# Lecture Notes: A Minibinder Meets a DUF493 Domain Protein

A tryptophan on a strand gives this binding site its most distinctive feature: a broad aromatic surface that is mostly apolar. Around it lie more strand residues, both oily and polar, and a helix that offers arginine, asparagine, phenylalanine and lysine. The target is a DUF493 domain-containing protein from Oceanispirochaeta, and the chain shown may be one domain of it. The binder is a 68-residue minibinder. Its structures and its binding outcomes are all computed predictions; nothing here is measured in a laboratory.

Target sequence: MKKNKIAYPCTWSFRAIGINKEDMIRDIKIIMASRKYELKDANKKGKYLSLNLSLWVHSEIERNGIFNTIKSCDSVTVVL

Starting binder sequence: NDNEIIEYIKQYFDALIIFKLDKAEKLKSSNAEKFIKKAQNMADLLNKARQEDIEAYEEEYNKLIKLL

The two are predicted to dock like this:
């Protein structure tokens, strides 16, 4: 049976979980560079919070690159 | 549609990870550290499943949720 693959370009979101909201906003802004994006509050419990990052991605390579770059940020505890 | 399913699963996983991080931190900070490594490894596997299709994403999610 044929499976549907993710079609690019598309709007994609990432969830960045961390402790310091301002540090995560700063790091994400650097990663985004000149890209257009939306960044919204998502979840919060205790000292942890998450942000939802949405942007237009042009390829799987770009999506994975952004995922791995966010994962490498000191401010980000977990990225989804 | 498929994007909405992926977003729902991502939202649920986000909420679950934050809940478990807070719980682990209240017990012991070393527990939170171990859970962070586990959670990111599971997130990495889920991201890889996204590369194929929605069915692969859902299958991986169902496996991973049992480990949290």
């Amino acid at each position: 049976m044929k499976k549907n693959k993710i079609a690019y370009p598309c709007t994609w979101s990432f969830r960045a979980i961390g402790i310091n909201k301002e540090d995560m906003i700063r790091d994400i802004k650097i990663i985004m560079a000149s890209r257009k994006y939306e960044l919204k509050d998502a979840n919060k419990k205790g000292k942890y919070l998450s942000l939802n990052l949405s942007l237009w991605v042009h390829s799987e390579i770009e999506r994975n690159g952004i995922f791995n770059t966010i994962k490498s940020c000191d401010s980000v505890t977990v990225v989804l | 549609n498929d994007n909405e399913i992926i977003e729902y699963i991502k939202q649920y996983f986000d909420a679950l990870i934050i809940f478990k991080l807070d719980k682990a931190e209240k017990l012991k900070s070393s527990n939170a550290e171990k859970f962070i490594k586990k959670a990111q490894n599971m997130a990495d596997l889920l991201n890889k499943a996204r590369q194929e299709d929605i069915e692969a994403y859902e299958e991986e999610y169902n496996k991973l949720i049992k480990l949290l």

The tryptophan is the target's Trp12. In the starting model, the binder's helix 1 runs along the strands, where Lys10 hydrogen-bonds to Ser13 and Ile17 and Ile18 meet apolar side chains. Helix 2 covers Leu80 and the target's helix. Each trial changes the best design so far and is judged against it.

## Trial 1: E25D

E25D — predicted call: no difference. Glu25, on the binder's helix 1, packs on the target's Lys47 and forms a salt bridge with it. Asp25 keeps both contacts. The likely reason for the tie is that the negative charge survives, although the side chain is shorter. The starting design remains the best design so far.

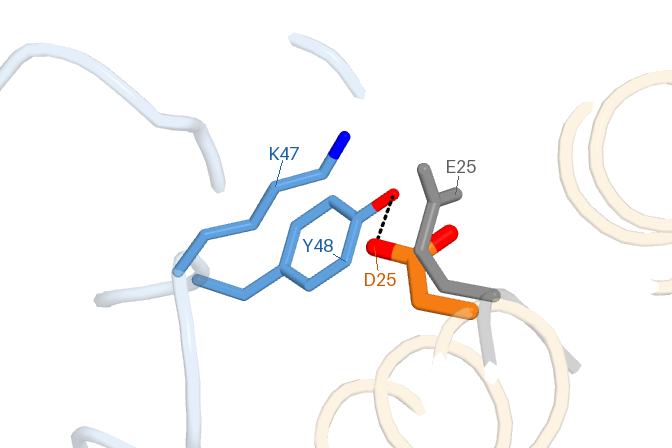
E25D, with the old side chain in gray, the new one in orange and the target's Lys47 and Tyr48 in blue. Throughout, dashed lines are the polar contacts of just the one model drawn; the discussion ignores those that don't recur across predictions.

## Trial 2: D14A, I18L, N47L, D53S

It is through D14A, I18L, N47L and D53S that the binder is modified, and its predicted affinity for the target rises. On helix 1, Asp14 gives up a salt bridge with the target's Arg15 and hydrogen bonds to Asn43 and Ser50; Ala14 makes only slight contact. Leu18 still meets Asn43, Tyr48 and Leu49. On helix 2, Leu47 adds packing on Trp12 and Arg63, and keeps Phe67. In the loop, Ser53 gains contact with Asn4. The added apolar contact at 47 may help, but the four mutations are not separated. All four carry forward in the new best design.

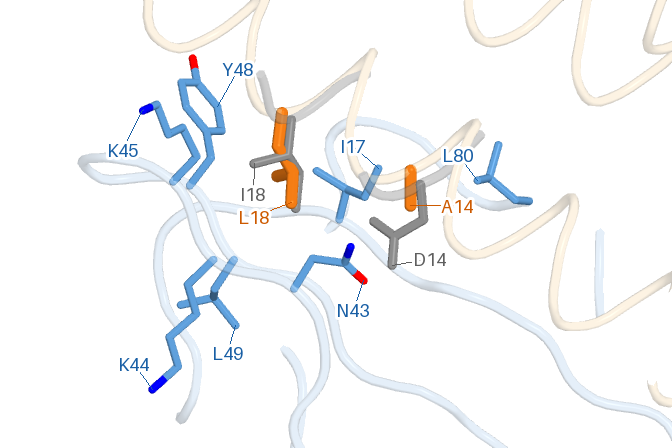
I18L and D14A beside the target's Ile17, Asn43, Lys44, Lys45, Tyr48, Leu49 and Leu80.

## Trial 3: I6L, L47E, I54V, E55I

If the binder is given I6L, L47E, I54V and E55I, it will likely bind the target worse. Leu6, on helix 1, gains packing on the target's Ile6 and Trp12. Glu47 forms a salt bridge with Arg63 and still touches Phe67, but leaves Trp12. On helix 3, Val54 gains a backbone hydrogen bond with Asn4, while Ile55 loses the one Glu55 made there. Swapping apolar contact for charge at 47 may cost binding, though the trial cannot isolate it. None of these mutations is kept.

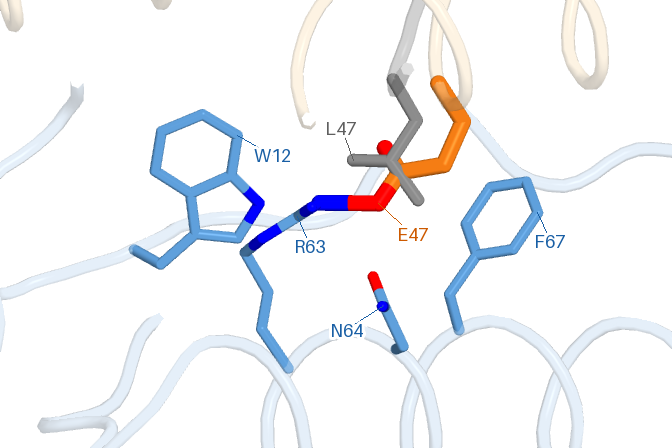
L47E beside the target's Trp12, Arg63, Asn64 and Phe67.

## Trial 4: L21I

L21I — predicted call: worse. Leu21 sits on helix 1 against the target's Tyr48, and Ile21 packs there too. Elsewhere, the binder's Ile17 loses its contact with Val78, while Ala14 gains one with Arg15. The two side chains match in size and polarity and differ only in branching, so the contacts explain the drop poorly. Leu21 stays.

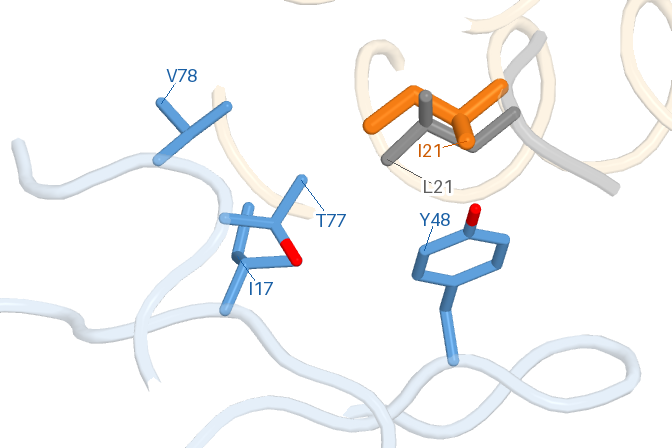
L21I beside the target's Ile17, Tyr48, Thr77 and Val78.

## Trial 5: K10E

It is through K10E that the binder is modified, and its predicted affinity for the target falls. Lys10, on helix 1, hydrogen-bonds to the side chain and backbone of the target's Ser13. Glu10 makes neither bond and only grazes Arg15 and Leu80. The binder's Glu7 also loses its bond to Ser13, and Arg50 its bond to the backbone of Asn4. The lost polar contacts probably matter here. Lys10 stays.

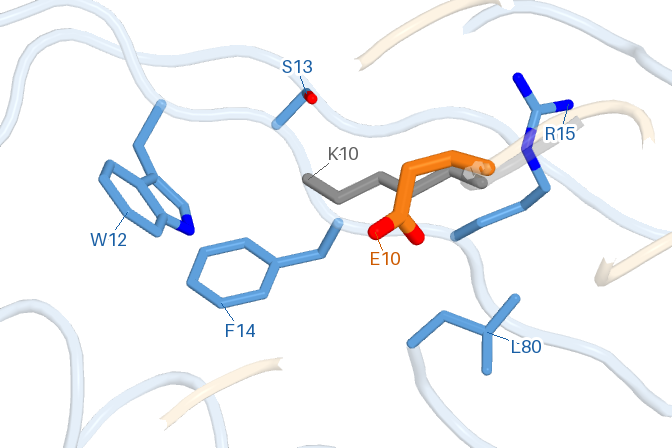
K10E beside the target's Trp12, Ser13, Phe14, Arg15 and Leu80.

## Trial 6: A15M, E25D, I36L, L47H

If the binder is given A15M, E25D, I36L and L47H, it will likely bind the target no differently. Met15, on helix 1, adds little at Asn43. Asp25 keeps its salt bridge with Lys47 and gains contact with Tyr48. Leu36, on helix 2, packs on Thr77 as Ile36 does. His47 leaves Trp12 but hydrogen-bonds to Arg63 and Asn64. Gains and losses may offset one another, and a tie for the set does not show that each mutation is neutral. The best design so far is unchanged.

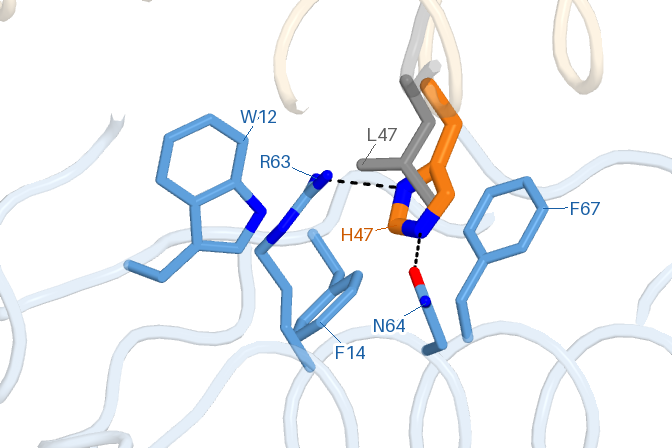
L47H beside the target's Trp12, Phe14, Arg63, Asn64 and Phe67.

## Trial 7: K10I, E25D, Q40Y, Q51N

K10I, E25D, Q40Y and Q51N — predicted call: far worse. Ile10 cannot replace the hydrogen bonds of Lys10 to Ser13. Asp25 loses Lys47. On helix 2, Tyr40 loses the packing of Gln40 on Lys71 and Val78 and its hydrogen bond to the backbone of Val79, while Asn51 keeps only faint contact near Glu60. With so much lost at once, no single mutation can be blamed. All four are dropped.

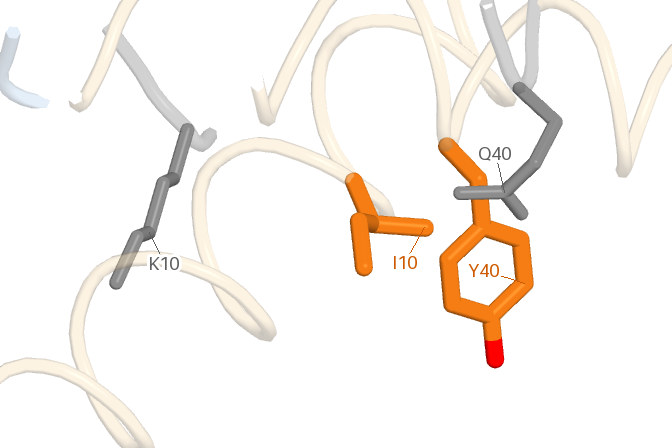
Q40Y and K10I, with the old binder laid onto the new pose; no target residue is close enough to be drawn.

## Trial 8: I54P

It is through I54P that the binder is modified, and its predicted affinity for the target rises. Ile54, on helix 3, only brushes the target's Asn4, whereas Pro54 packs on it. The binder's Ala14 also gains packing on Arg15. The extra contact at Asn4 may contribute, though it is a small change to carry the whole result. This mutation stands alone, so the gain belongs to it. Pro54 joins the best design so far.

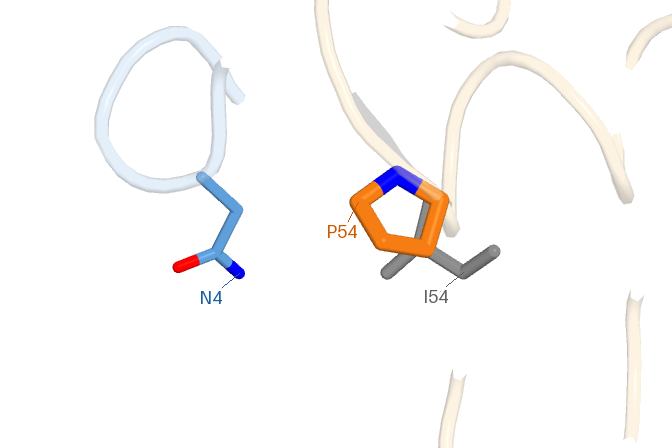
I54P beside the target's Asn4.

## Trial 9: S53N

If the binder is given S53N, it will likely bind the target worse. Ser53 lies in the loop just before Pro54 and lightly touches the target's Asn4. Asn53 packs on that residue more fully, so the contacts do not explain the fall. More contact is not always better contact. Ser53 stays.

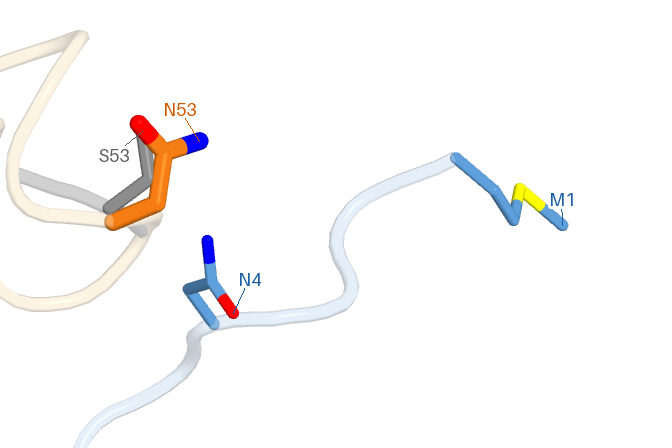
S53N beside the target's Met1 and Asn4.

## Trial 10: A43M

A43M — predicted call: worse. Ala43, on helix 2, packs on the target's Leu80, and Met43 loses that contact. The binder's Phe13 also leaves Leu80, and Glu7 and Lys10 lose hydrogen bonds to Ser13. New packing on Trp12, Thr77 and Val78 does not make up for this. The larger side chain probably does not fit the space that alanine fills. Ala43 stays.

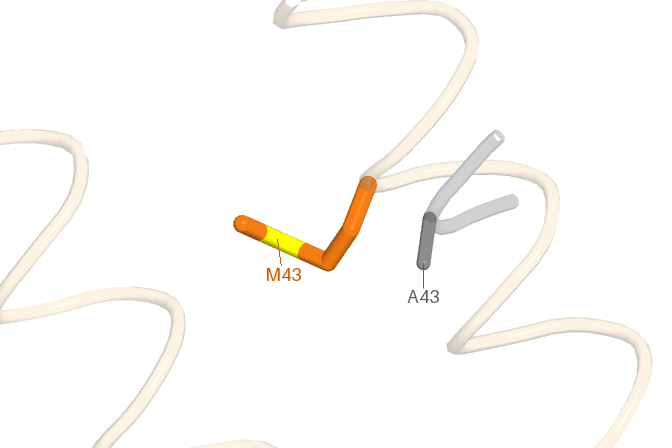
A43M, with the old binder laid onto the new pose; no target residue is close enough to be drawn.

## Trial 11: L18S, L21I, L47V, Q51D

It is through L18S, L21I, L47V and Q51D that the binder is modified, and its predicted affinity for the target falls sharply. Leu18 packs on the target's Ile17, Asn43, Lys44, Tyr48 and Leu49; Ser18 keeps none of these and touches Lys45 instead. Ile21 still meets Tyr48. Val47 retains only Phe67. Asp51 pairs with Arg63 but sits near the like charge of Glu60. Small, polar serine probably covers the apolar patch poorly, but the blame is shared. The best design so far stands.

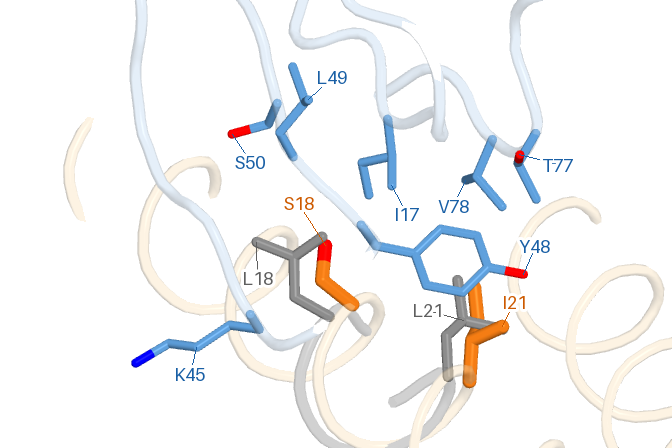
L18S and L21I beside the target's Ile17, Lys45, Tyr48, Leu49, Ser50, Thr77 and Val78.

## Trial 12: A14K, L18I, R50I, S53D

If the binder is given A14K, L18I, R50I and S53D, it will likely bind the target far worse. Before the change, Ala14 packs on Arg15, Leu18 covers its apolar patch, and Arg50, on helix 2, packs on Ile6 and Trp12 and hydrogen-bonds to the backbone of Asn4. Afterwards the model settles on no trustworthy placement, so there are no new contacts to interpret. Lys14 would bring positive charge towards Arg15, a possible cost among several. None of the four is kept.

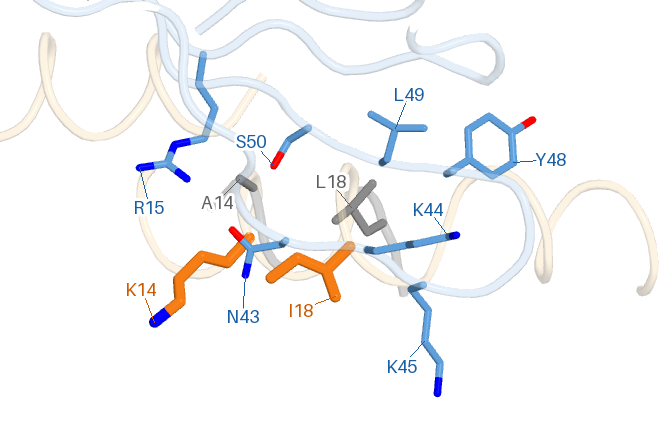
L18I and A14K, with the variant laid onto the earlier design's pose, beside the target's Arg15, Asn43, Lys44, Lys45, Tyr48, Leu49 and Ser50.

## Trial 13: E25D

E25D — predicted call: far worse. The mutation from Trial 1 returns, now on the improved design. This time the pose shifts, Asp25 loses both its packing and its salt bridge with Lys47, and Leu18 loses Lys44. The shorter side chain may hold Lys47 less dependably, which would fit both results. The same mutation can depend on its background. Glu25 stays.

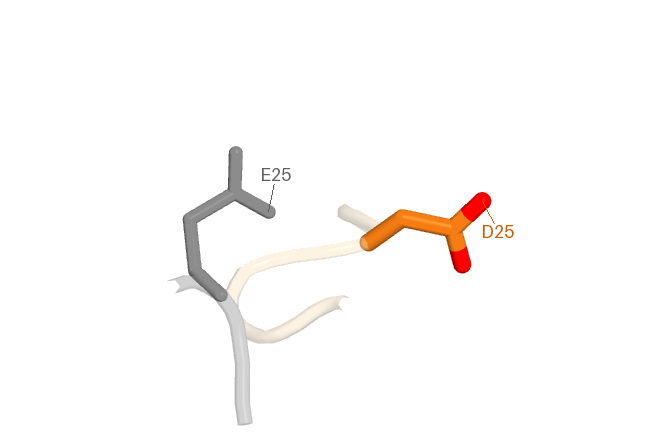
E25D, with the old binder laid onto the new pose; no target residue is close enough to be drawn.

## Trial 14: E7H, R50H, E52H, S53L

It is through E7H, R50H, E52H and S53L that the binder is modified, and its predicted affinity for the target falls far. His7 keeps the hydrogen bond to Ser13, yet Lys10 loses its own bond there. His50 still packs on Ile6 and Trp12 but no longer bonds to the backbone of Asn4. His52 and Leu53 touch the target as lightly as their predecessors. The lost polar contacts may contribute, but they seem modest for so large a drop. The best design so far is unchanged.

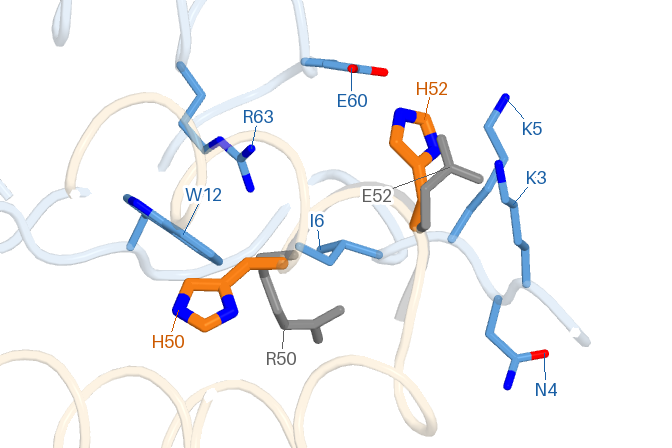
R50H and E52H beside the target's Lys3, Asn4, Lys5, Ile6, Trp12, Glu60 and Arg63.

## Trial 15: F13W, L18I, D22E, I36P

If the binder is given F13W, L18I, D22E and I36P, it will likely bind the target far worse. Most contacts survive: Trp13 packs on Leu80, Ile18 covers nearly the same patch as Leu18, and Pro36 touches Thr77. Glu22 even gains contacts at Gly46, Lys47 and Tyr48. The contacts therefore do not account for the fall. Proline often disturbs a helix, which makes I36P a suspect, but not a proven one. All four are dropped.

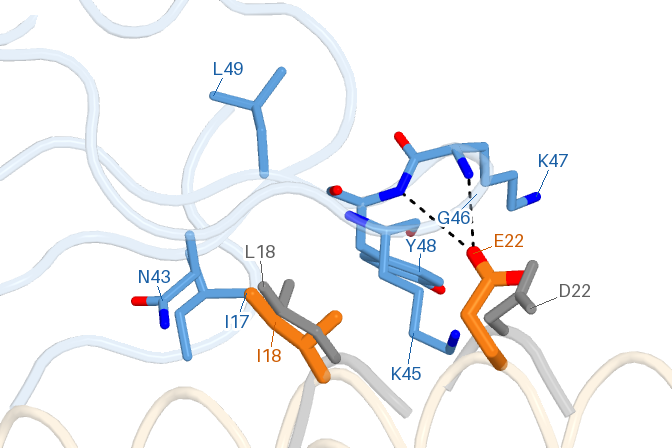
L18I and D22E beside the target's Ile17, Asn43, Lys45, Gly46, Lys47, Tyr48 and Leu49.

## Trial 16: Q51D

Q51D — predicted call: no difference. Gln51, near the end of helix 2, hydrogen-bonds to the target's Tyr8 and packs on Glu60. Asp51 gives these up for a salt bridge with Arg63, beside the like charge of Glu60. Attraction and repulsion may roughly cancel. Gln51 stays in the best design so far.

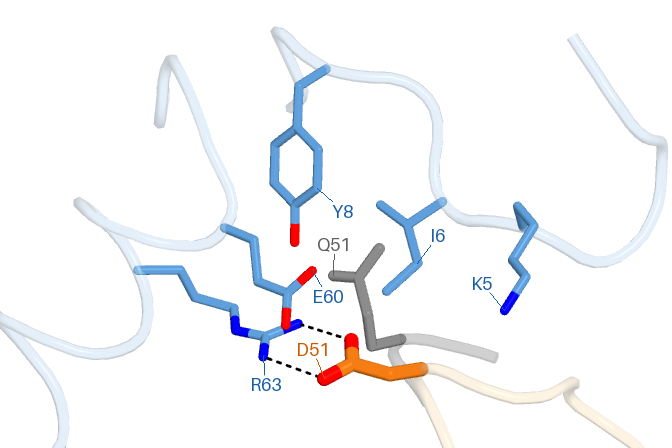
Q51D beside the target's Lys5, Ile6, Tyr8, Glu60 and Arg63.

## Trial 17: F13Y, L18E, L47V, S53T

It is through F13Y, L18E, L47V and S53T that the binder is modified, and its predicted affinity for the target falls steeply. Tyr13 barely reaches Leu80. Glu18 gains hydrogen bonds to Asn43 and Ser50 while still touching Ile17, Tyr48 and Leu49. Val47 loses Trp12 and Arg63, and Thr53 gains packing on Asn4. Putting a charge against the apolar patch at 18 is a likely cost, though not an isolated one. The mutations are not kept.

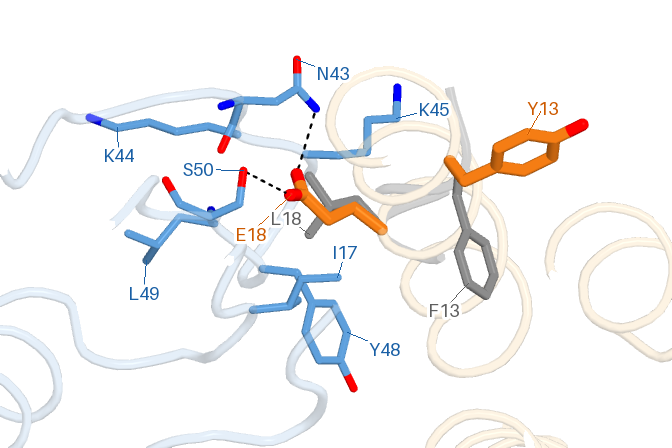
L18E and F13Y beside the target's Ile17, Asn43, Lys44, Lys45, Tyr48, Leu49 and Ser50.

## The Final Design

The overall best is the design from Trial 8, which carries D14A, I18L, N47L, D53S and I54P. It is predicted to bind far better than the starting design.

Final binder sequence: NDNEIIEYIKQYFAALILFKLDKAEKLKSSNAEKFIKKAQNMADLLLKARQESPEAYEEEYNKLIKLL

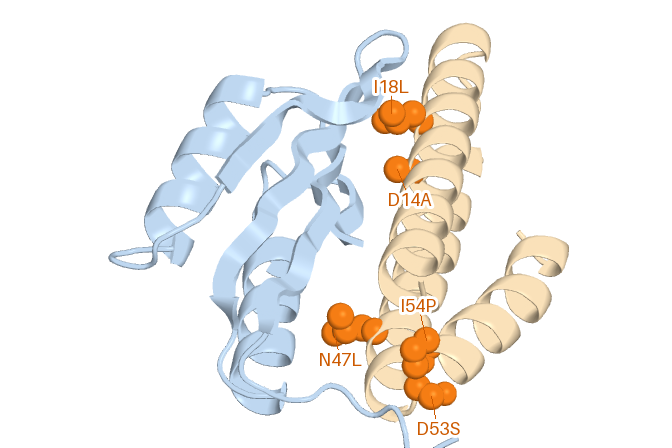
The whole final complex, with the target in pale blue, the binder in pale orange and the side chains that differ from the start as orange spheres.

## What This Target Wants from a Binder

The predictions favor an apolar helix 1 face with charged residues at chosen points. Leucine suits position 18, against Ile17, Tyr48 and Leu49 of the target; serine, isoleucine and glutamate there all appear in much weaker sets, though never alone. Leucine also suits position 21, where isoleucine alone is worse. Lys10 should keep its hydrogen bonds to Ser13, and Glu25 is the safer partner for Lys47, since aspartate gives mixed results.

On helix 2, the predictions favor small Ala43 beside Leu80 and apolar Leu47 near Trp12 and Phe67. The evidence at 47 comes only from combined mutations, and histidine appears in a set that ties. Arg50 is best left in place, with the same caution. Position 51 tolerates glutamine or aspartate when changed alone. Near Asn4, Pro54 helps and Ser53 is preferable to asparagine.

What to avoid is a bulkier side chain at 43, loss of the positive charge at 10, and polar or charged replacements at 18. Counting contacts is not enough: several trials gain or keep them and are still predicted to bind worse.